# Nanobody design against UPF0102 protein Tph_c10340

Target, UPF0102 protein Tph_c10340 from the Terrabacteria group: MGSARSVGLRGEELALSFLSRLGYHLLEKNYRCRLGEIDLIMKDGQNLVFIEVKTRRSDSYGAPQEAVGPLKQAKIRKLARYYLMTKGIREQQVRFDVVAIRFGGGKYHIEHLKGVF

Starting nanobody (VHH), numbered sequentially along the chain: DVQLVESGGGLVQAGGSLRLSCAASGFTFSDTILYWGRQAPGKGREWVSGILLEDNLTAYASSVKGRFTISRDNAKNTLYLQMNNLKPEDTALYYCARFGSGGIFRTYWGQGTQVTVSS

This is the structural model for those sequences.
């Protein structure tokens, strides 16, 4: 399966593996609700971390965009609040990360941007 | 100061209805997540229903879905819970809660209003 979906699945699995080696613990993969989707929700110590995974092939146009635009940021923050509400969580430190992955030549490069919004 | 004041509780027979109110003050109503929770005797707190005011998106615990309806009146800064077809297991102290914002998400709770459902 060499589709764009297949590349995205590889990216998300790479991000999960990378963060797990750093000691993060997975809570949700591909969380969906009526507001949208969050690629990964993980725990880093006391932080509940909401993670956007960005992937791109190196033989495509440009470098991966690490920035998340204001509209997407607002959407992710809203999704995080909804998630916490449905879990009945009373107090929780949260963080919003981006993991950018660039594929090429049978290799990949990961850039982890902590607390970028 | 944030204040949440619940009212509308009481004694009702199984199958009956009640409407709870939560008067809110001390914050901007429209940019807050509000929800109802309950605590039955000898049990932990249970999330019942919530609303994301900006999106008018509601959610319900499976135990109350189809029987309870959360709503609001922004002009009165009031959250409501319409409870229909009440069952004895719905007996609990019902409280509204405000979910705060910022780097640490923290919940503020009202004092609660008692709902007792007799068989």
């Amino acid at each position: 399966m060499g589709s764009a979906r297949s590349v995205g699945l590889r990216g998300e699995e790479l991000a999960l593996s990378f963060l797990s080696r750093l000691g993060y613990h997975l809570l949700e993969k591909n969380y969906r609700c009526r507001l949208g989707e969050i690629d990964l929700i993980m725990k880093d110590g006391q932080n509940l971390v909401f993670i956007e995974v960005k992937t791109r092939r190196s033989d495509s146009y440009g470098a991966p965009q690490e920035a998340v635009g204001p509209l997407k940021q607002a959407k992710i923050r809203k999704l995080a609040r909804y998630y916490l509400m449905t879990k009945g969580i009373r107090e929780q430190q949260v963080r919003f990360d981006v993991v950018a992955i660039r594929f090429g030549g049978g290799k990949y490069h990961i850039e982890h941007l902590k607390g970028v919004f | 100061d944030v204040q949440l004041v619940e009212s509308g509780g009481g004694l009702v027979q199984a199958g009956g209805s009640l409407r709870l109110s939560c008067a809110a003050s001390g914050f901007t109503f429209s940019d807050t997540i509000l929800y109802w929770g309950r605590q039955a005797p000898g049990k932990g707190r249970e999330w019942v229903s919530g609303i994301l005011l900006e999106d008018n998106l509601t959610a319900y615990a499976s135990s109350v879905k189809g029987r309870f309806t959360i709503s609001r009146d922004n002009a009165k800064n009031t959250l409501y819970l319409q409870m229909n077809n009440l069952k004895p297991e719905d007996t609990a102290l019902y409280y509204c809660a405000r979910f705060g914002s910022g780097g640490i998400f923290r919940t503020y709770w009202g004092q609660g209003t008692q709902v007792t459902v007799s068989s």

Nothing here was measured; all structures and binding effects are computed predictions.

## 1. p.Phe105Ile and p.Thr107Ser

The first candidate carries p.Phe105Ile and p.Thr107Ser in CDR3. It is predicted to bind more strongly than the starting design, which has no reliable placement on the target.

Ile105 lies against target Arg81, Leu84 and Val94 and makes a main-chain hydrogen bond with Gln92, while Ser107 pairs with the backbone of target Arg90. A hydrophobic anchor combined with backbone pairing plausibly settles the loop, though neither swap can be credited alone. This candidate becomes the template, the best design so far, on which further swaps are made.

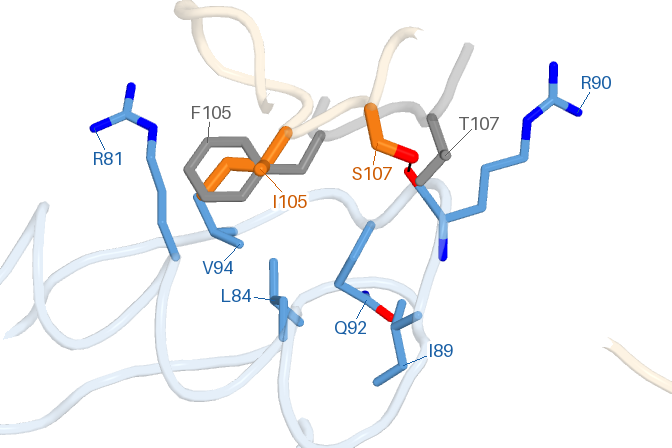
p.Phe105Ile and p.Thr107Ser near target Arg81, Leu84, Arg90, Gln92 and Val94, with old side chains gray, new ones orange and target residues blue. The close-ups each come from a single predicted structure, whose polar contacts are dashed; the text counts only contacts that most of the models share.

## 2. p.Asp55Ile, p.Leu57Asp and p.Gly103Glu

Under p.Asp55Ile, p.Leu57Asp and p.Gly103Glu, predicted binding is roughly preserved. In CDR2, Ile55 gives up the salt bridge to target Lys78 and only grazes Leu35. Asp57 also loses target Leu35 but forms a salt bridge with Arg34, so one ion pair may make up for the other. In CDR3, Glu103 keeps glycine's backbone bond to target Val94. The template is unchanged.

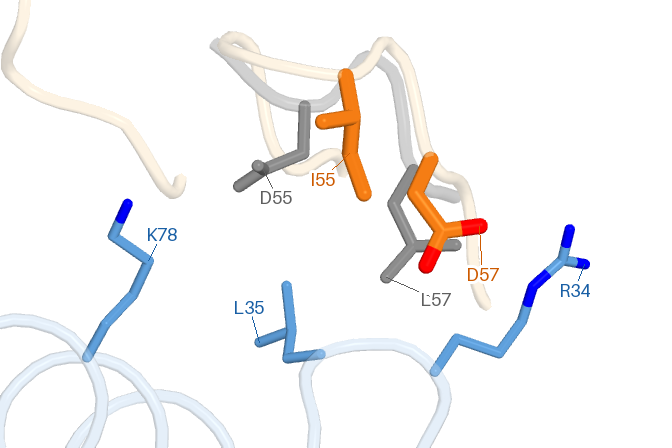
p.Leu57Asp and p.Asp55Ile beside target Arg34, Leu35 and Lys78.

## 3. p.Gly103Ile and p.Arg106Ser

The binder bearing p.Gly103Ile and p.Arg106Ser is expected to engage the target about as tightly as the template does. Ile103 retains the backbone bond to target Val94, and Ser106 still touches target Glu91 but cannot form arginine's salt bridge. New contacts from binder Leu57 to target Tyr82 and binder Ser101 to target Arg81 may offset that loss. Neither swap is kept.

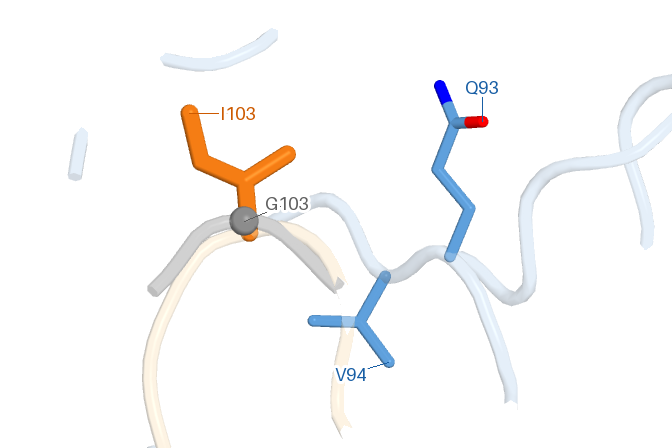
p.Gly103Ile beside target Gln93 and Val94.

## 4. p.Glu54Asp and p.Leu57Tyr

The pair p.Glu54Asp and p.Leu57Tyr, compared with the template, is predicted to leave affinity about the same. The shorter acid at 54 still reaches target Lys78. Tyr57 adds target Tyr82 to leucine's contacts with Arg34 and Leu35, but binder Leu52 loses Tyr82 and binder Asp55 loses Leu35. Packing appears merely redistributed, and the template stands.

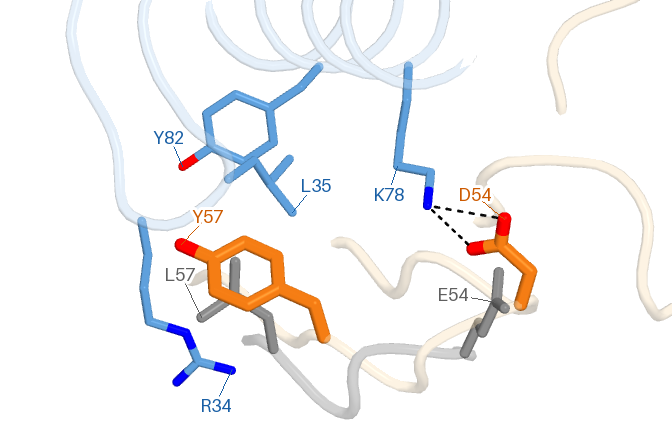
p.Leu57Tyr and p.Glu54Asp with target Arg34, Leu35, Lys78 and Tyr82.

## 5. p.Gly103Tyr

This candidate carries p.Gly103Tyr alone and is predicted to bind about as strongly as the template. The backbone bond to target Val94 persists, and the ring finds no packing of its own. Elsewhere, binder Trp47 gains contacts with target Met85 and Gly88, and binder Leu52 with Met85, to no evident benefit. The swap is not carried forward.

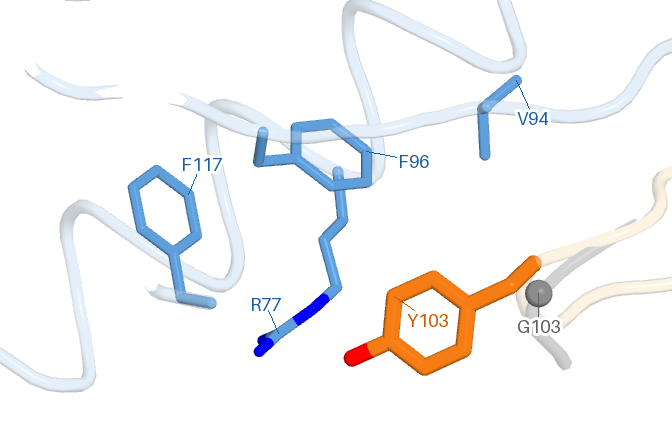
p.Gly103Tyr with target Arg77, Val94, Phe96 and Phe117.

## 6. p.Ile33Gly, p.Phe99Trp and p.Ser107Arg

Modelled binding under p.Ile33Gly, p.Phe99Trp and p.Ser107Arg is severely impaired, and the nanobody can no longer be placed reliably. In the template, Ile33 of CDR1 rests on target helix residues Arg81, Tyr82 and Met85, and Phe99 of CDR3 on Arg81, Leu84 and Met85. Binder Ser107 pairs with the backbone of target Arg90.

Glycine removes a packing side chain, tryptophan may crowd the helix, and arginine may be repelled by Arg90. Any of these could be responsible. All three swaps are dropped.

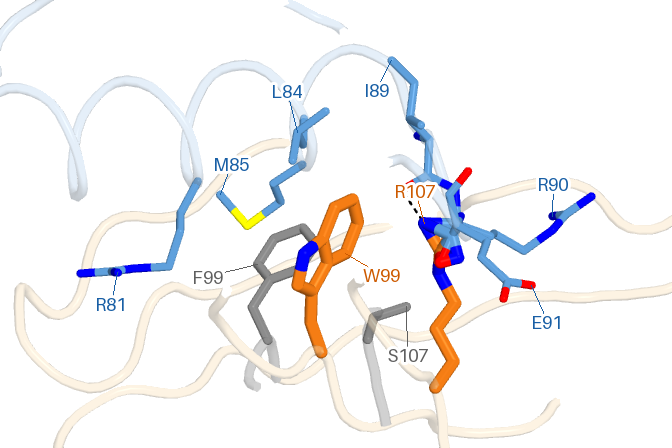
p.Phe99Trp and p.Ser107Arg with target Arg81, Leu84, Met85 and Arg90.

## 7. p.Ser107Glu

The binder bearing p.Ser107Glu is predicted to engage the target more tightly than the template does. Glu107 keeps the backbone bond to target Arg90 and adds both packing and a salt bridge with that residue. The longer, oppositely charged side chain probably outweighs a lost contact between binder Asp55 and target Leu35. This becomes the template.

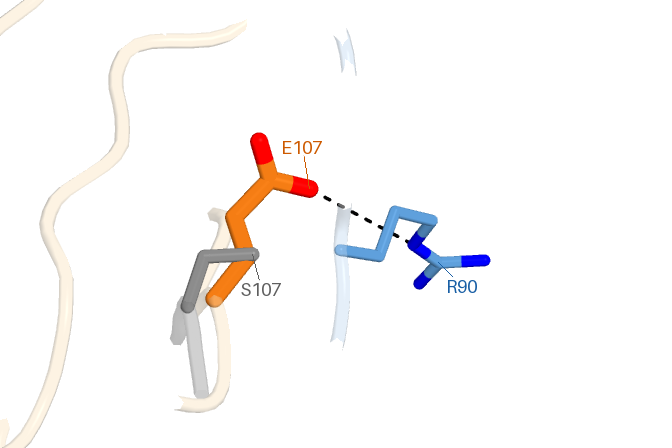
p.Ser107Glu beside target Arg90.

## 8. p.Gly103Tyr

On the template that now holds Glu107, p.Gly103Tyr is predicted to enhance affinity. Besides keeping the backbone bond to target Val94, the tyrosine lies against target Phe96 and Phe117. This aromatic packing is absent in candidate 5, which suggests that the ring helps when it reaches those residues. The contacts do not show why it reaches them here. Tyr103 joins the template.

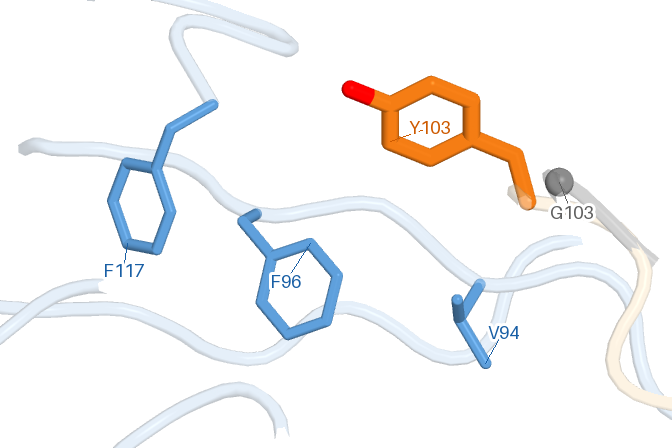
p.Gly103Tyr with target Val94, Phe96 and Phe117.

## 9. p.Leu52Val and p.Leu57Ile

This candidate combines p.Leu52Val and p.Leu57Ile and is computed to bind more strongly than the template. Val52 keeps target Leu35 and Tyr82 and adds Lys78. Ile57 covers target Arg34 and Leu35 as leucine does, and binder Asp55 regains Leu35. The beta-branched side chains may seat CDR2 more snugly, although their effects cannot be separated. Both are carried forward.

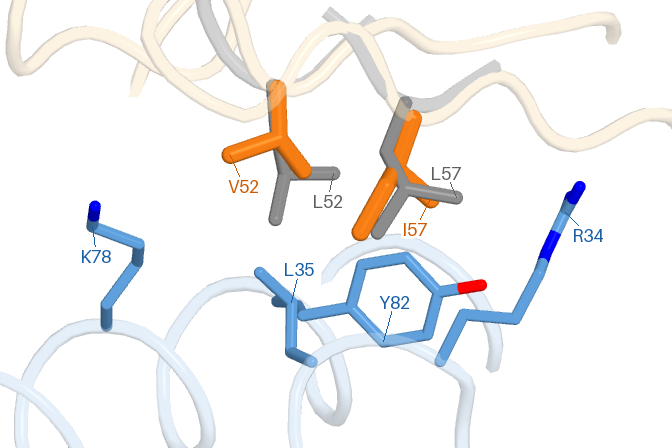
p.Leu52Val and p.Leu57Ile with target Arg34, Leu35, Lys78 and Tyr82.

## 10. p.Val52Leu and p.Glu107Ser

Under the reversions p.Val52Leu and p.Glu107Ser, predicted binding is greatly impaired. Leu52 touches the same target residues as valine. Ser107 keeps the backbone pairing with target Arg90 and trades glutamate's packing for a further hydrogen bond to that backbone.

Nearby, binder Ile33 loses target Tyr82, and binder Asp55 and Ile57 both lose target Leu35. The larger leucine may displace its neighbours in this setting, but neither swap is isolated. The template stays.

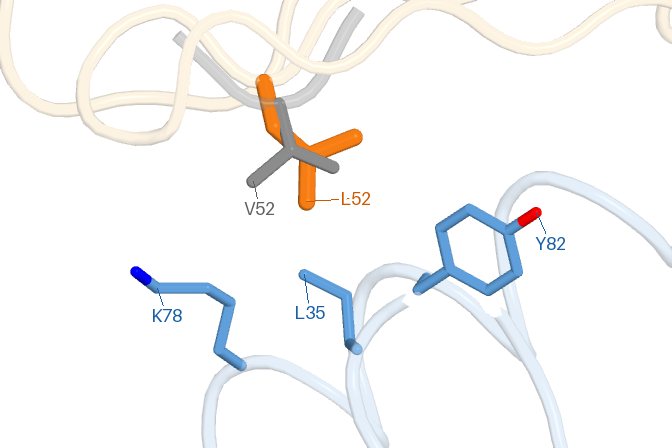
p.Val52Leu with target Leu35, Lys78 and Tyr82.

## 11. p.Phe99Leu, p.Tyr103Ser and p.Glu107Ser

The binder bearing p.Phe99Leu, p.Tyr103Ser and p.Glu107Ser is expected to engage the target more tightly than the template does. Leu99 stays on target Arg81 and Met85, exchanges Leu84 for Ile89, and hydrogen-bonds to Arg81 through its backbone. Ser103 and Ser107 give up their predecessors' packing but keep the main-chain bonds, and Ser107 adds a bond to the backbone of target Ile89.

Binder Trp47 now bonds to the backbone of target Met85, and binder Tyr35 and Asp55 reach target Gly88 and Lys78, respectively. Binder Ile33, Arg45 and Ile105 each lose some packing. Smaller side chains may let the binder settle into better hydrogen bonding, but the credit belongs to the set. All three enter the template.

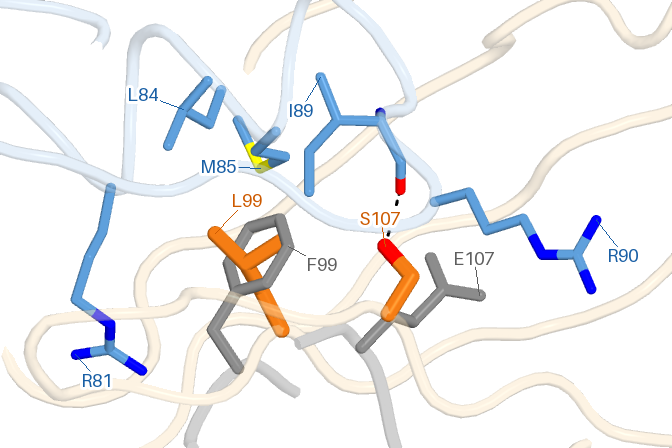
p.Phe99Leu and p.Glu107Ser with target Arg81, Leu84, Met85, Ile89 and Arg90.

## 12. p.Ile105Arg

Compared with the template, p.Ile105Arg is predicted to reduce affinity sharply. Arginine retains the contacts with target Leu84, Val94 and Gln92 but brings a positive charge close to target Arg81. Binder Gly100 loses its bond to Arg81, and binder Leu99 comes away from target Met85 and Ile89. Repulsion at a largely hydrophobic site is the likely cause. The template keeps Ile105.

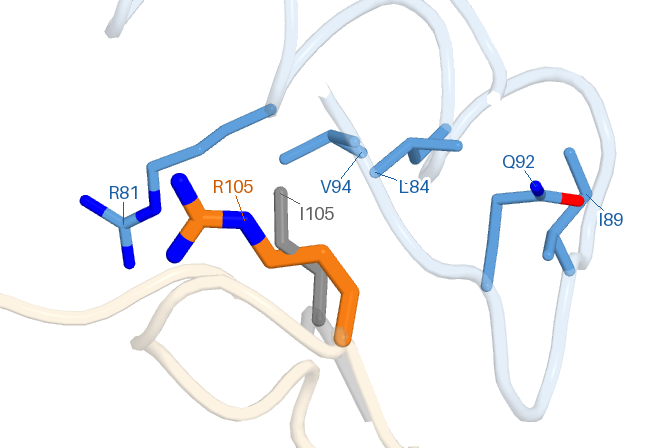
p.Ile105Arg among target Arg81, Leu84, Gln92 and Val94.

## 13. p.Ile105Phe

This candidate restores a starting residue with p.Ile105Phe and is predicted to bind far more weakly than the template. The ring keeps isoleucine's contacts and adds target Ala80 and Arg81, while binder Arg106 loses its packing against target Glu91. These contacts do not explain so large a drop, though the ring may be too bulky for the site. Ile105 remains.

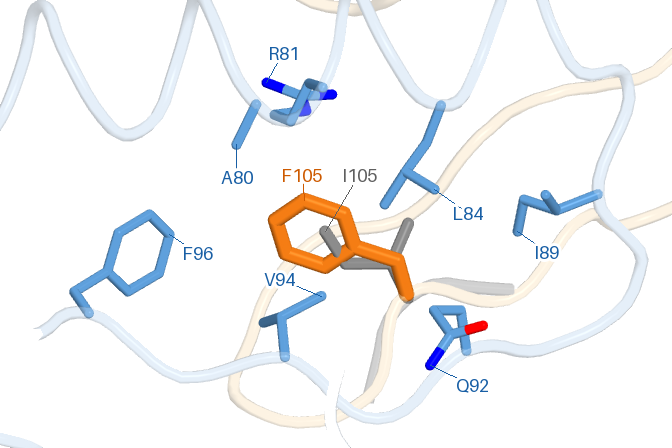
p.Ile105Phe among target Ala80, Arg81, Leu84, Gln92 and Val94.

## 14. p.Tyr35Trp, p.Asp55Gln and p.Arg106Gln

Computed binding under p.Tyr35Trp, p.Asp55Gln and p.Arg106Gln is strongly impaired. Trp35 in CDR1 touches target Met85 and Gly88, as tyrosine does. Gln55 and Gln106 replace the salt bridges to target Lys78 and Glu91 with hydrogen bonds, and binder Val52 and Ala59 lose target Lys78 and Tyr82, respectively. Removing both charges at once may be costly, though the larger ring could also contribute. None of the swaps is kept.

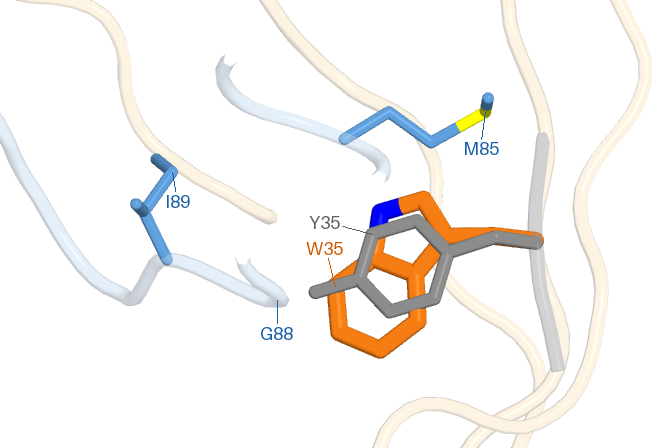
p.Tyr35Trp beside target Met85, Gly88 and Ile89.

## 15. p.Leu99Phe and p.Arg106Asp

The binder bearing p.Leu99Phe and p.Arg106Asp is predicted to engage the target much less tightly than the template does. Phe99 regains target Leu84 but loses Ile89 and the bond to Arg81. Binder Trp47 loses its bond to target Met85, and binder Tyr35 leaves target Gly88, undoing gains from candidate 11. Asp106 breaks the salt bridge and sets an acid beside target Glu91. Either swap could account for the drop, and the template is retained.

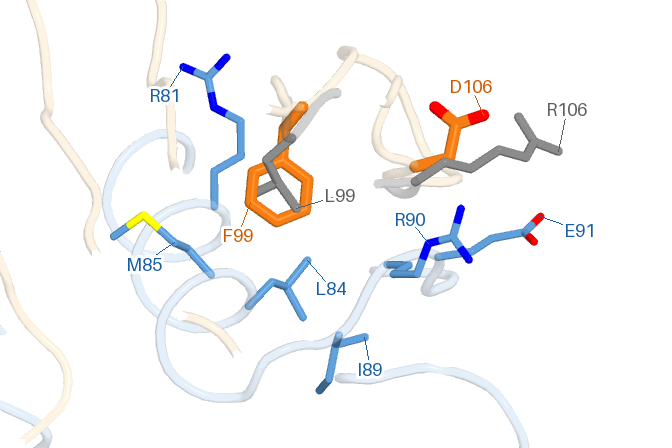
p.Leu99Phe and p.Arg106Asp with target Arg81, Leu84, Met85, Ile89 and Glu91.

## 16. p.Ile57Tyr and p.Gly102Leu

Relative to the template, p.Ile57Tyr with p.Gly102Leu is predicted to reduce affinity greatly. Tyr57 keeps target Arg34 and Leu35 and takes Tyr82 from binder position 52, as in candidate 4. Leu102, like glycine, only brushes target Val94. Binder Tyr35 again loses target Gly88, and binder Trp47 its bond to Met85.

Since candidate 4 tolerates Tyr57, the loss of glycine's flexibility in CDR3 is a reasonable suspect, but the templates differ and the cause is unresolved. Both swaps are dropped.

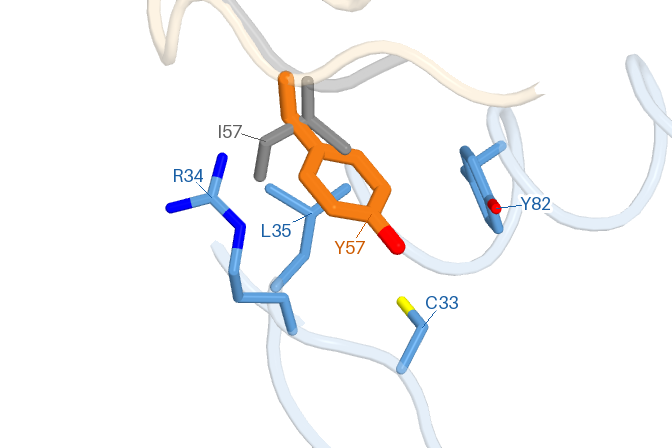
p.Ile57Tyr with target Cys33, Arg34, Leu35 and Tyr82.

## 17. p.Ser103Glu

This candidate carries p.Ser103Glu and is expected to bind about as strongly as the template. Both residues meet target Val94 through the main chain, which probably explains why the side chain matters little. The template keeps Ser103.

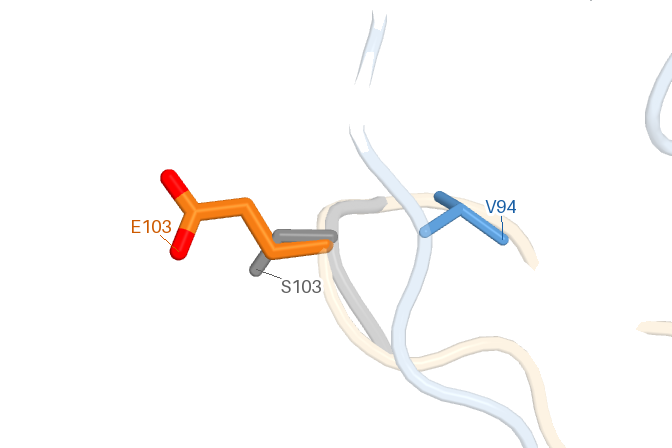
p.Ser103Glu beside target Val94.

## Final design

The best design overall is candidate 11: DVQLVESGGGLVQAGGSLRLSCAASGFTFSDTILYWGRQAPGKGREWVSGIVLEDNITAYASSVKGRFTISRDNAKNTLYLQMNNLKPEDTALYYCARLGSGSIIRSYWGQGTQVTVSS

It differs from the start by p.Leu52Val, p.Leu57Ile, p.Phe99Leu, p.Gly103Ser, p.Phe105Ile and p.Thr107Ser. Its interface is confidently modelled, and its predicted binding is far stronger than that of the starting design.

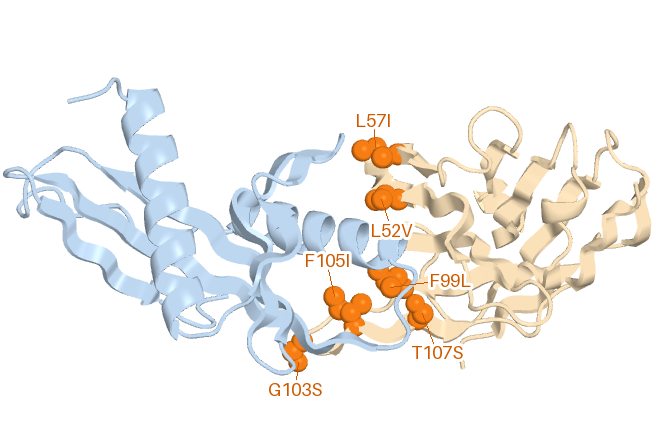
The final complex, with the target pale blue, the binder pale orange and side chains that differ from the start as orange spheres.

## What the predictions favor

The predictions favor a CDR3 whose main chain at 103, 105 and 107 pairs with target Val94, Gln92 and Arg90. The clearest side-chain preference is isoleucine at 105, against target Leu84 and Val94. Position 103 is permissive, and 107 suits serine or glutamate depending on the other residues present.

On the target helix around Arg81 and Met85, the favored design places binder Ile33, Tyr35, Trp47 and Leu99. In CDR2, compact branched residues at 52 and 57 cover target Lys78, Tyr82, Arg34 and Leu35. Acids at binder 54 and 55 complement target Lys78, and binder Arg106 complements target Glu91.

The predictions argue most directly against arginine or phenylalanine at 105. On the weaker evidence of combined swaps, they also disfavor removing the side chain at 33, enlarging 99, replacing Gly102 with leucine, neutralizing 55 and 106 together, and setting like charges beside target Arg90 or Glu91.